# Designing a minibinder for an IclR family transcriptional regulator from Nitrobacteraceae

Target sequence: MTDKLQPGAPALEKGLDLLEALAGAARGLSQKQLAEAVGRSVSEIFRMLVALERRGYVARDPATGEYTLTLKLFRIASQFPPTERLLKAALPVMEQLASRVQLSCHLTVLHGEQFMVIARIEPEWLMGWSVKVGAVFPLTQQYASAKVLAAFQLEGRREELAQVIASNDRISVKKALAALDRISAEGGNFSNDDGYTRILAYSCPIIEASGRAVAAMTVPLVRQDQIPASEASTIAAELRGAAKIVSEKIGGIA

Starting binder sequence: MRRGYYYRRLLRKYLPYYRRFTPAEKRQFEAYADAADRIRDKYGAGIAEAYTFRVNKELALNR

Modelled complex:
């Protein structure tokens, strides 16, 4: 009858129901309480609980026998950070960064084969330089954000973006990948100089749970004799710390 | 030496405040304005317009 029309994955549906019941609970639930919550017997749900525990989705307190969710679902969900969630985590940290270094900072994301500025913070300063929200730039080695965003993608996507950079800069893909490898090894961009504009852009990835960059946080520096080397090193350290805090807030490990 | 488009535009805009800057502040202003001109020269006006150089007039007046 109606059972003939049901999908052929009842164990999966039972497992999902258990996760949802735990998510709705203010505290851990026993096997009996879980069975009641999903309208089933304890014997019906036992093997799903074993599988969920083995795979790290739930934990059982050996003293009480109660189950709770782990952070695994949070980690999985953090692989799809919404722009709103990213900005909510990043903006307060960026405000503190900008205030501490007395320079603007901005946040960029991939935008097709380009990158876009989605936030900026200007400190209270006498004068300063910043990049407009909504500005879009090509993926080239000239831009620290481009290299950082590309370098911290997962393998297949990373190679695709290296090909875009190679085309834009008219270099080999191998040379583009080598440039990205240097960014990966440094954990960001801290020594790049375009040679002519005299703008140095320090940039760090914002890392989500998968290990890929969802964004890059960037501080533009005008390379003149007004910024001592010791101050530049301090700015780099402050940026690394800020990017780490934002990454941790969105469930990543920087 | 002749200054570029952004230097002249920004200096005209901020001249009353610029006159009150210390020598270090004048050098900073000029460095930022010259950098904007170098971006315009190398990457074109579209890219240069993505950048904003600003003097905080309130802070400049309350010295």
């Amino acid at each position: 009858m109606t059972d003939k029309l049901q999908p052929g994955a009842p164990a999966l549906e039972k497992g999902l129901d258990l996760l949802e019941a735990l998510a709705g609970a203010a505290r851990g639930l026993s096997q009996k309480q879980l069975a009641e919550a999903v309208g089933r017997s304890v014997s019906e749900i036992f093997r799903m609980l074993v599988a969920l525990e083995r795979r790290g989705y739930v934990a059982r307190d050996p003293a009480t026998g109660e189950y709770t969710l782990t952070l695994k679902l949070f980690r999985i969900a953090s692989q799809f950070p919404p722009t709103e969630r990213l900005l909510k985590a990043a903006l307060p940290v960026m405000e503190q960064l900008a205030s501490r270094v007395q320079l603007s900072c901005h946040l960029t994301v991939l935008h097709g084969e380009q990158f876009m500025v989605i936030a900026r913070i200007e400190p209270e300063w006498l004068m300063g330089w910043s990049v407009k929200v909504g500005a879009v730039f090509p993926l080239t080695q000239q831009y620290a954000s481009a290299k950082v965003l590309a370098a911290f993608q997962l393998e297949g996507r990373r190679e695709e973006l290296a090909q875009v950079i190679a085309s834009n800069d008219r270099i080999s893909v191998k040379k583009a990948l080598a440039a990205l490898d240097r960014i990966s090894a440094e954990g960001g961009n801290f020594s790049n100089d375009d040679g002519y504009t005299r703008i140095l852009a320090y940039s760090c990835p914002i890392i989500e749970a998968s290990g890929r960059a969802v964004a890059a946080m960037t501080v533009p520096l005008v390379r003149q004799d007004q910024i001592p080397a010791s101050e530049a090193s301090t700015i780099a350290a402050e940026l690394r710390g800020a990017a780490k805090i934002v990454s941790e807030k969105i469930g990543g490990i920087a | 030496m002749r200054r570029g488009y952004y230097y002249r535009r920004l200096l005209r805009k901020y001249l009353p405040y610029y006159r009150r800057f210390t020598p270090a502040e004048k050098r900073q202003f000029e460095a930022y304005a010259d950098a904007a001109d170098r971006i315009r020269d190398k990457y074109g006006a579209g890219i240069a317009e993505a950048y904003t150089f600003r003097v905080n007039k309130e802070l400049a007046l309350n010295r």

All structures here are computed, and every verdict on binding comes from a prediction about the interface rather than a measurement.

## The binder's helices and strand

Q: Round 1 changes the starting binder from I to V at position 39 and A to K at position 50. How does it compare?

A: It ranks higher. In helix 2, the smaller V39 still touches target T197 but gives up isoleucine's contacts with W129 and I199. In helix 3, K50 keeps the backbone hydrogen bond to target K132 and the contact with F137, while also reaching A135 and hydrogen bonding to the V136 backbone. Lysine's reach may help, though neither change is tested alone. Both carry forward into the parent, the best design so far.

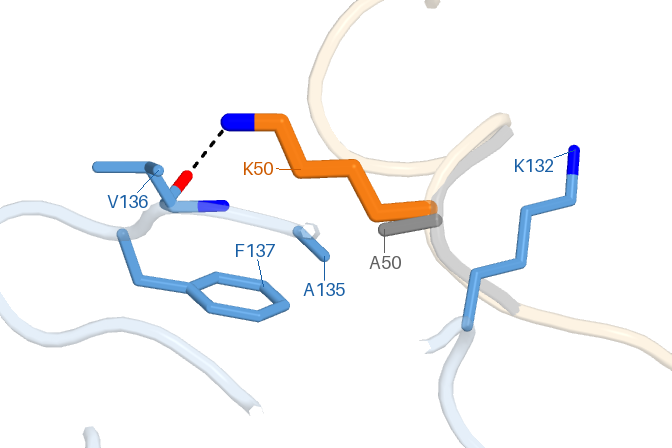
A to K at position 50 beside target K132, A135, V136 and F137, with the old side chain gray, the new one orange and target residues blue. Throughout, dashed lines are the polar contacts of just the one model drawn; the description keeps to bonds found in a majority of the models.

Q: Round 2 tries K to H at position 50 and T to I at position 52. What follows?

A: Predicted binding is much weaker, so the parent stays. H50 still lies against target A135 and F137 but loses the hydrogen bonds to K132 and V136. On the binder's strand, I52 keeps its backbone pairing with target S130 but has no hydroxyl to bond with R120. The lost polar contacts may matter, though the blame cannot be divided.

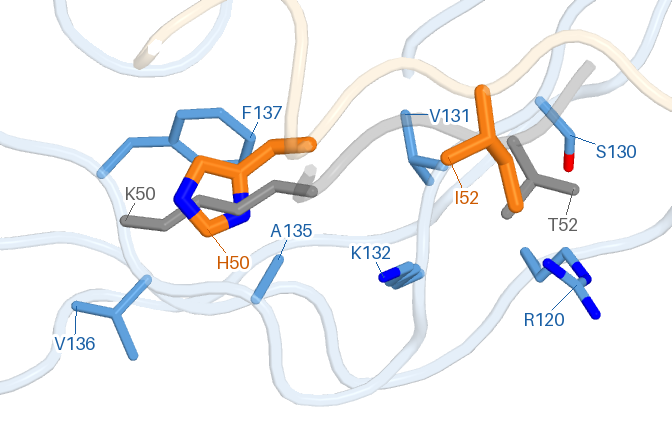
K to H at position 50 and T to I at position 52, near target R120, S130, K132 and F137.

Q: What does F to V at position 53 do in round 3?

A: It is predicted to be helpful. The parent's F53 touches target M127, whereas V53 rests against W129, and binder E25 picks up a contact with M127. Valine's branched side chain favors strands and may fit here more easily than a ring. V53 joins V39 and K50 in the new parent.

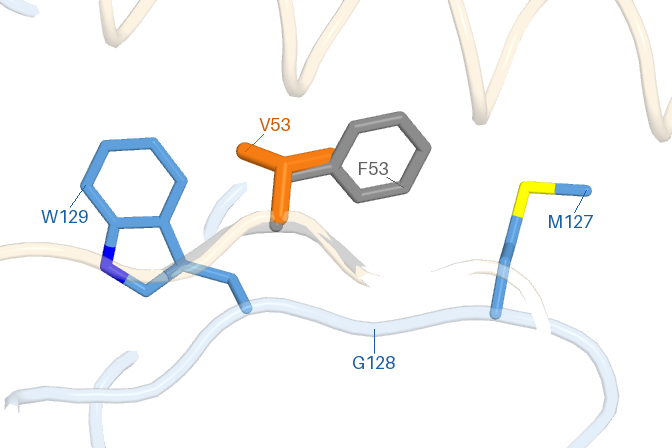
F to V at position 53, beside target M127, G128 and W129.

Q: Round 4 pairs E to W at position 25 with T to D at position 52. Where does it rank?

A: It ranks lower, and neither change is kept. W25, in helix 2, touches the same target residues as the glutamate, L126 and M127. D52 replaces threonine's hydrogen bond with salt bridges to target R120 and K132. The contacts do not explain the drop, though aspartate's poor fit to strands could contribute.

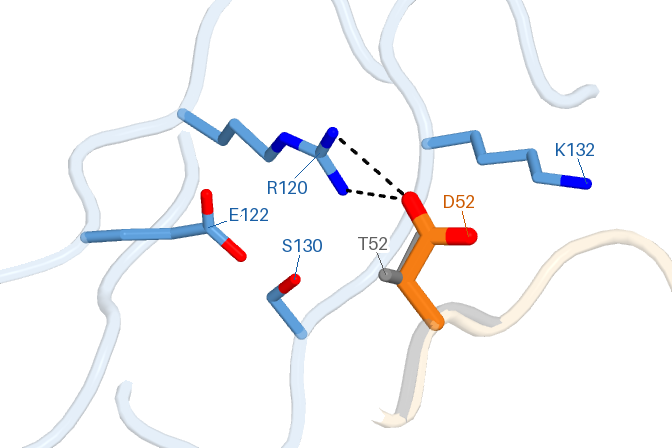
T to D at position 52, near target R120, S130 and K132.

## The target's strand and adjoining loop

Q: Round 5 makes Y to D at position 32. How does the design fare?

A: The change is predicted to be harmful and is dropped. From helix 2, the tyrosine ring covers target M127, G128, W129 and V222, all of which the short aspartate hardly reaches. This largely nonpolar patch probably suits a broad ring better than a small charged group.

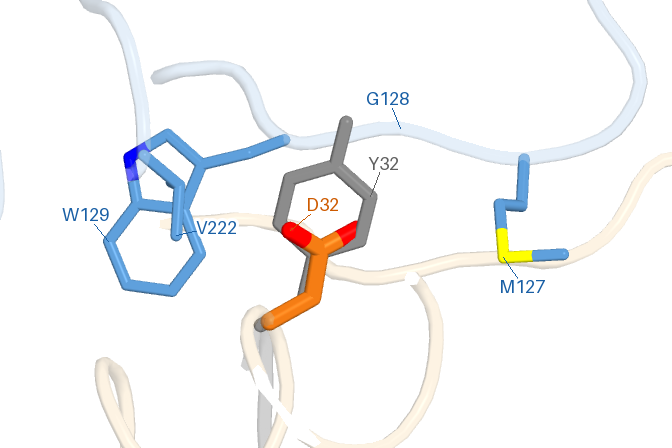
Y to D at position 32, facing target M127, G128, W129 and V222.

Q: In round 6, what comes of N to I at position 56?

A: The design ranks far lower and is set aside. N56, in the loop after the binder's strand, touches target L126 and forms a backbone hydrogen bond with it. The variant cannot be placed reliably on the target, so its contacts are unknown. Asparagine may allow a backbone turn that isoleucine resists.

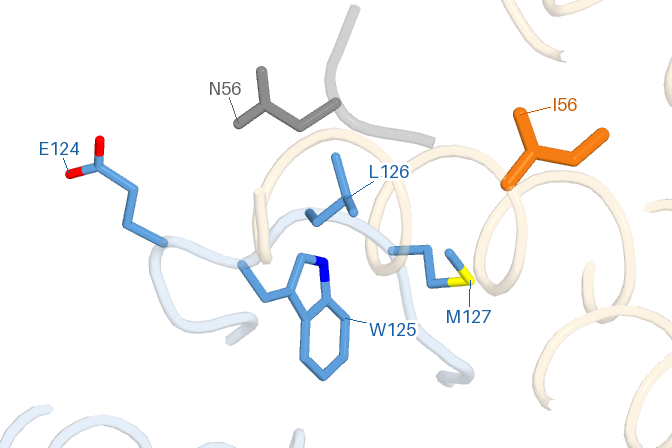
N to I at position 56, overlaid on the parent's pose near target W125, L126 and M127.

Q: Round 7 tests Y to R at position 51. What is the verdict?

A: Predicted binding is far weaker, and the parent remains. Both side chains reach from the binder's strand to target W129, V131 and F137, but arginine brings a charge to this hydrophobic patch and lacks an aromatic ring, which probably costs it. Hydrogen bonds from binder E49 to target K132 and binder T52 to target R120 also disappear.

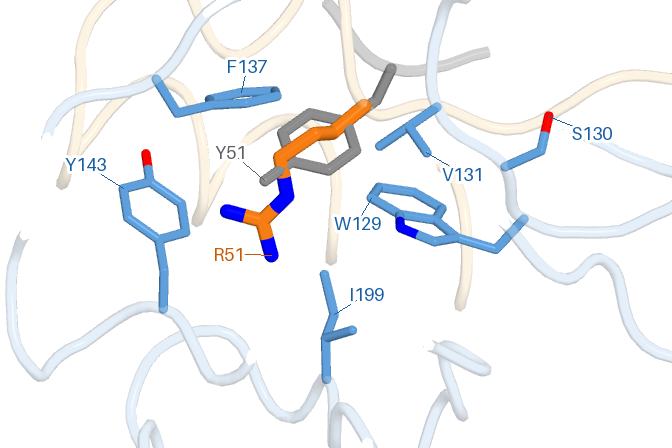
Y to R at position 51, against target W129, V131 and F137.

## Helices 2 and 3 and the neighboring strand

Q: How does round 8, A to V at position 31, turn out?

A: It is predicted to be harmless, with no clear gain, so the alanine stays. A31, in helix 2, touches target Q224, and valine extends this to V222 and R223, while binder E25 loses its contact with M127. There appears to be room here but little reward for filling it.

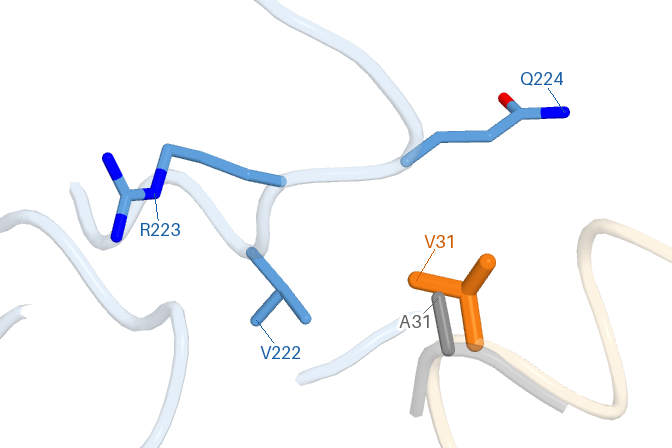
A to V at position 31, beside target V222, R223 and Q224.

Q: Round 9 combines Y to P at position 32 with K to R at position 50. What happens?

A: The pair is predicted to be very harmful and is discarded. No dependable model of the complex emerges. Proline removes the ring covering target M127 and W129 and could disrupt helix 2, while arginine preserves the charge beside target V136. Proline is the likelier cause, but this round cannot establish that.

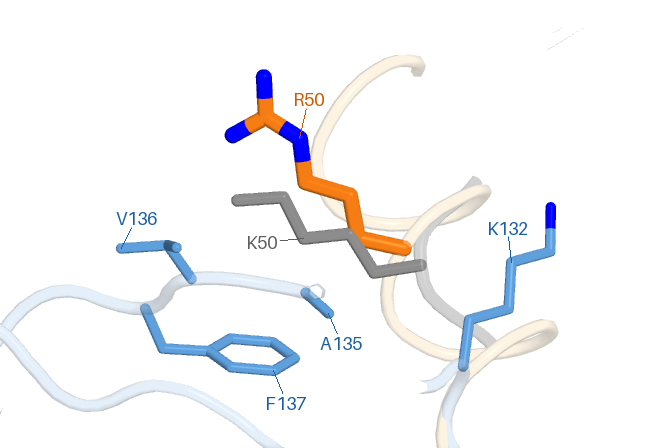
K to R at position 50, overlaid on the parent's pose near target K132, A135, V136 and F137.

Q: Round 10 makes Y to F at position 43 and T to M at position 52. How does it rank?

A: It ranks far below the parent, which stays. The changes remove two hydroxyls: that of Y43 in helix 2, which bonds to target Q142, and that of T52, which bonds to target R120. The variant's placement is too uncertain to show new contacts, and either change could be responsible.

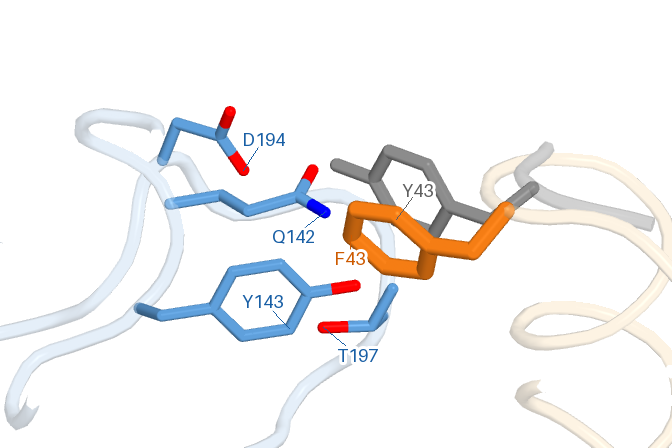
Y to F at position 43, overlaid on the parent's pose near target Q142 and T197.

Q: Round 11 joins Y to F at position 43 with V to M at position 55. What results?

A: Predicted binding is much weaker, and neither change carries forward. F43 still touches target Q142 but loses the hydrogen bond to it and the contact with T197. On the strand, M55 presses against target L126 and M127, which valine only grazes. Binder E25 and L59 each lose a contact with that pair, so methionine may be crowding them, though its effect is not isolated.

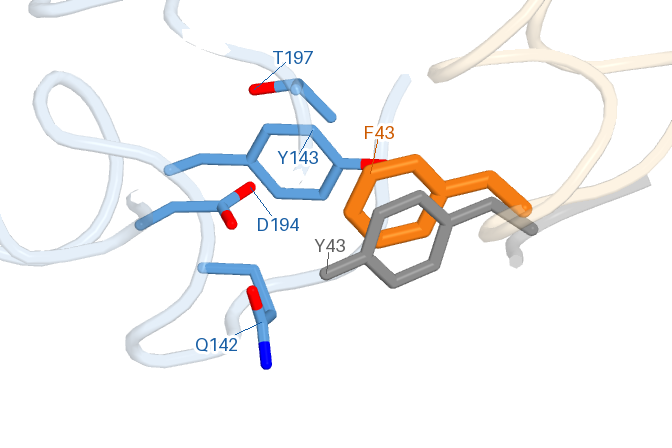
Y to F at position 43, beside target Q142, D194 and T197.

Q: What is the effect of K to Q at position 50 in round 12?

A: The ranking is about the same, and the parent keeps its lysine. Q50 retains the backbone bond to target K132 and the contacts with A135 and F137, but not the hydrogen bond to V136. Binder Y43 gains one to target D194. Neither the positive charge nor the V136 bond seems essential.

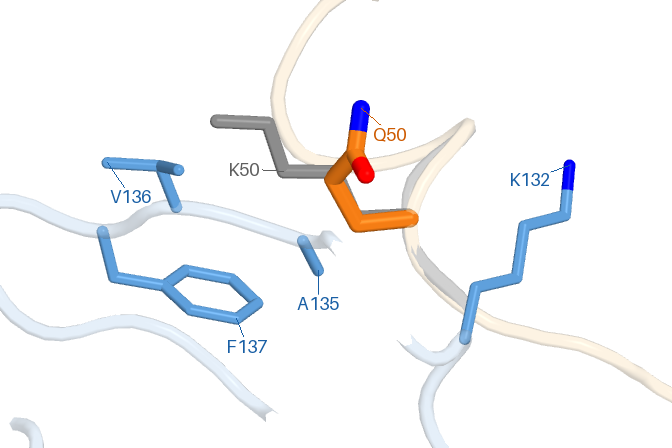
K to Q at position 50, near target K132, A135, V136 and F137.

## The binder's strand and the flanking helices and loops

Q: Round 13 brings Y to H at position 32 and Y to S at position 51. How does it fare?

A: It ranks far lower and is dropped. The parent's two tyrosines both touch target W129, with Y32 also covering M127 and Y51 covering V131 and F137. The variant has no trustworthy placement. Smaller, more polar residues probably leave these surfaces poorly covered, in keeping with rounds 5 and 7.

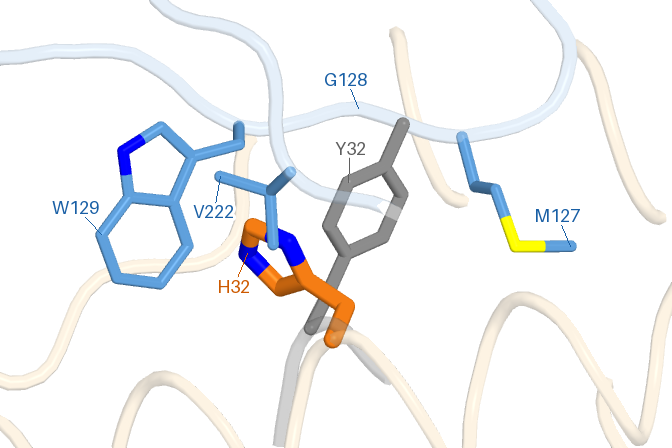
Y to H at position 32, overlaid on the parent's pose near target M127, G128, W129 and V222.

Q: Round 14 tries F to M at position 21 and R to M at position 54. What is the outcome?

A: Together they are predicted to be very harmful, so the parent stands. F21, in a loop, lies against target L126 and M127. R54, on the strand, makes a salt bridge with target E122 and a backbone bond with G128. Methionine supplies neither ring nor charge, but with no reliable model of this complex, it is unclear which loss matters.

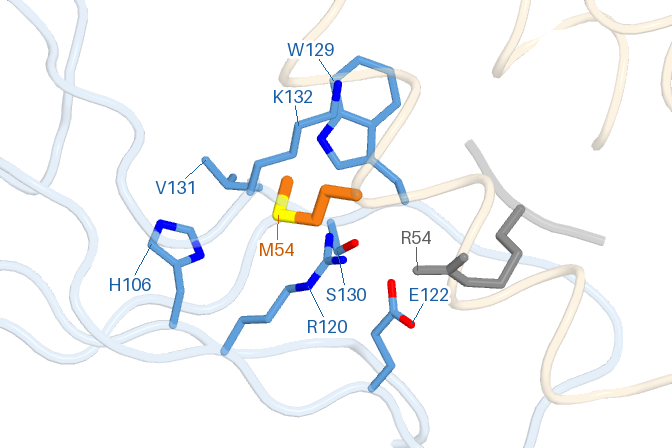
R to M at position 54, overlaid on the parent's pose near target R120, E122 and S130.

Q: In round 15, what does Y to W at position 43 do?

A: It is predicted to be harmless but no better, and is not adopted. W43 touches target Q142 without the tyrosine's hydrogen bond or its contact with T197. F43 lacks the same contacts in round 11, so their loss alone seems insufficient to explain that result.

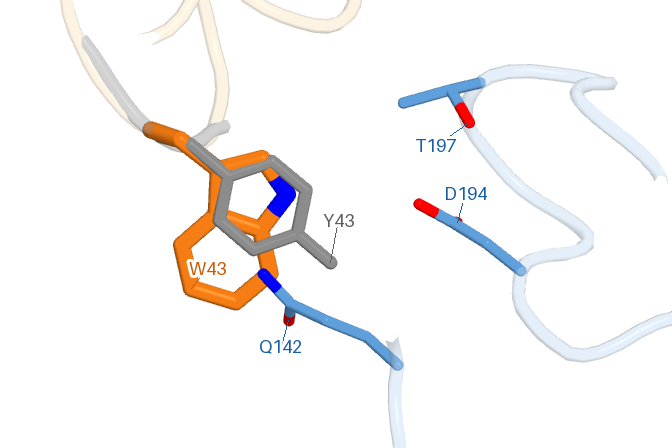
Y to W at position 43, beside target Q142, D194 and T197.

Q: Round 16 makes E to Q at position 49. How does it compare?

A: Predicted binding is essentially unchanged, and E49 stays. Both versions of this helix 3 residue make a backbone hydrogen bond to target K132, an interaction that appears not to need the negative charge.

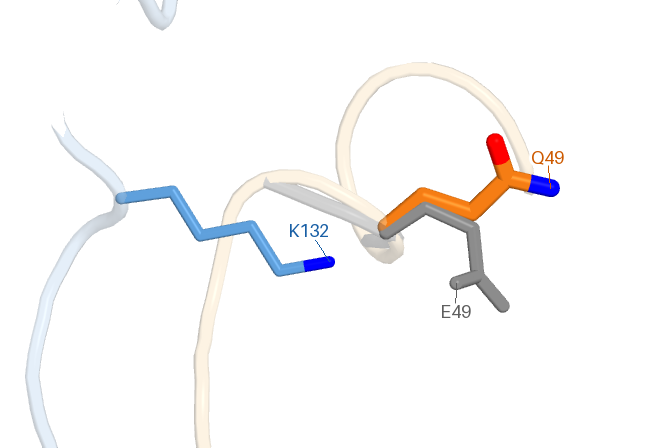
E to Q at position 49, next to target K132.

Q: What comes of N to W at position 56 in round 17?

A: The design ranks far lower and is discarded. Where N56 bonds to the backbone of target L126, no contacts can be assigned to tryptophan because the modelled complex is too uncertain. With round 6, this suggests that the loop position tolerates bulky hydrophobic residues poorly.

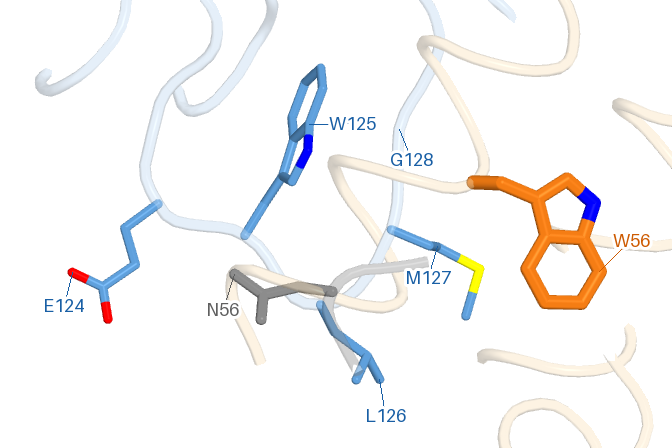
N to W at position 56, overlaid on the parent's pose near target E124, W125, L126 and M127.

Q: Round 18 tests R to L at position 38. Where does it land?

A: It ranks about level with the parent, which is retained. R38, in helix 2, hydrogen bonds to the backbone of target Y196 and T197 but sits near the like charge of R198. Leucine still touches Y196 and T197, giving up both the bonds and the repulsion, which may cancel out.

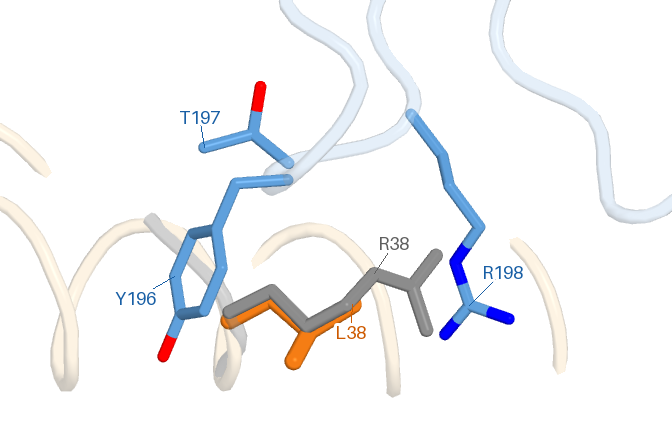
R to L at position 38, beside target Y196, T197 and R198.

## What this target wants from a binder

The best design comes from round 3 and ranks far above the start, with a confidently modelled interface. It carries I to V at position 39, A to K at position 50 and F to V at position 53.

Final binder sequence: MRRGYYYRRLLRKYLPYYRRFTPAEKRQFEAYADAADRVRDKYGAGIAEKYTVRVNKELALNR

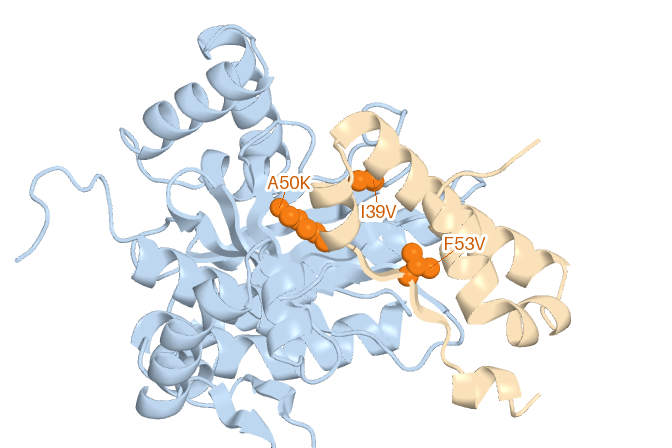
The final complex, with the target pale blue, the binder pale orange and side chains that differ from the start shown as orange spheres.

The predictions favor a binder whose backbone pairs with the target's at L126, G128, S130 and K132, through binder positions 56, 54, 52 and 50. Around that pairing, they favor aromatic Y32 and Y51 over the hydrophobic surface around target W129, a compact valine at position 53, and asparagine at position 56. Binder T52, R54 and F21 are worth keeping, though each is changed only alongside another residue.

Position 50 accepts a long polar side chain, either lysine or glutamine, and position 43 accepts tyrosine or tryptophan. Positions 31, 38 and 49 each tolerate the substitution tried. The predictions argue against replacing Y32 or Y51 with charged residues, placing bulky hydrophobic residues at position 56, and assuming that extra contacts or salt bridges make a better design.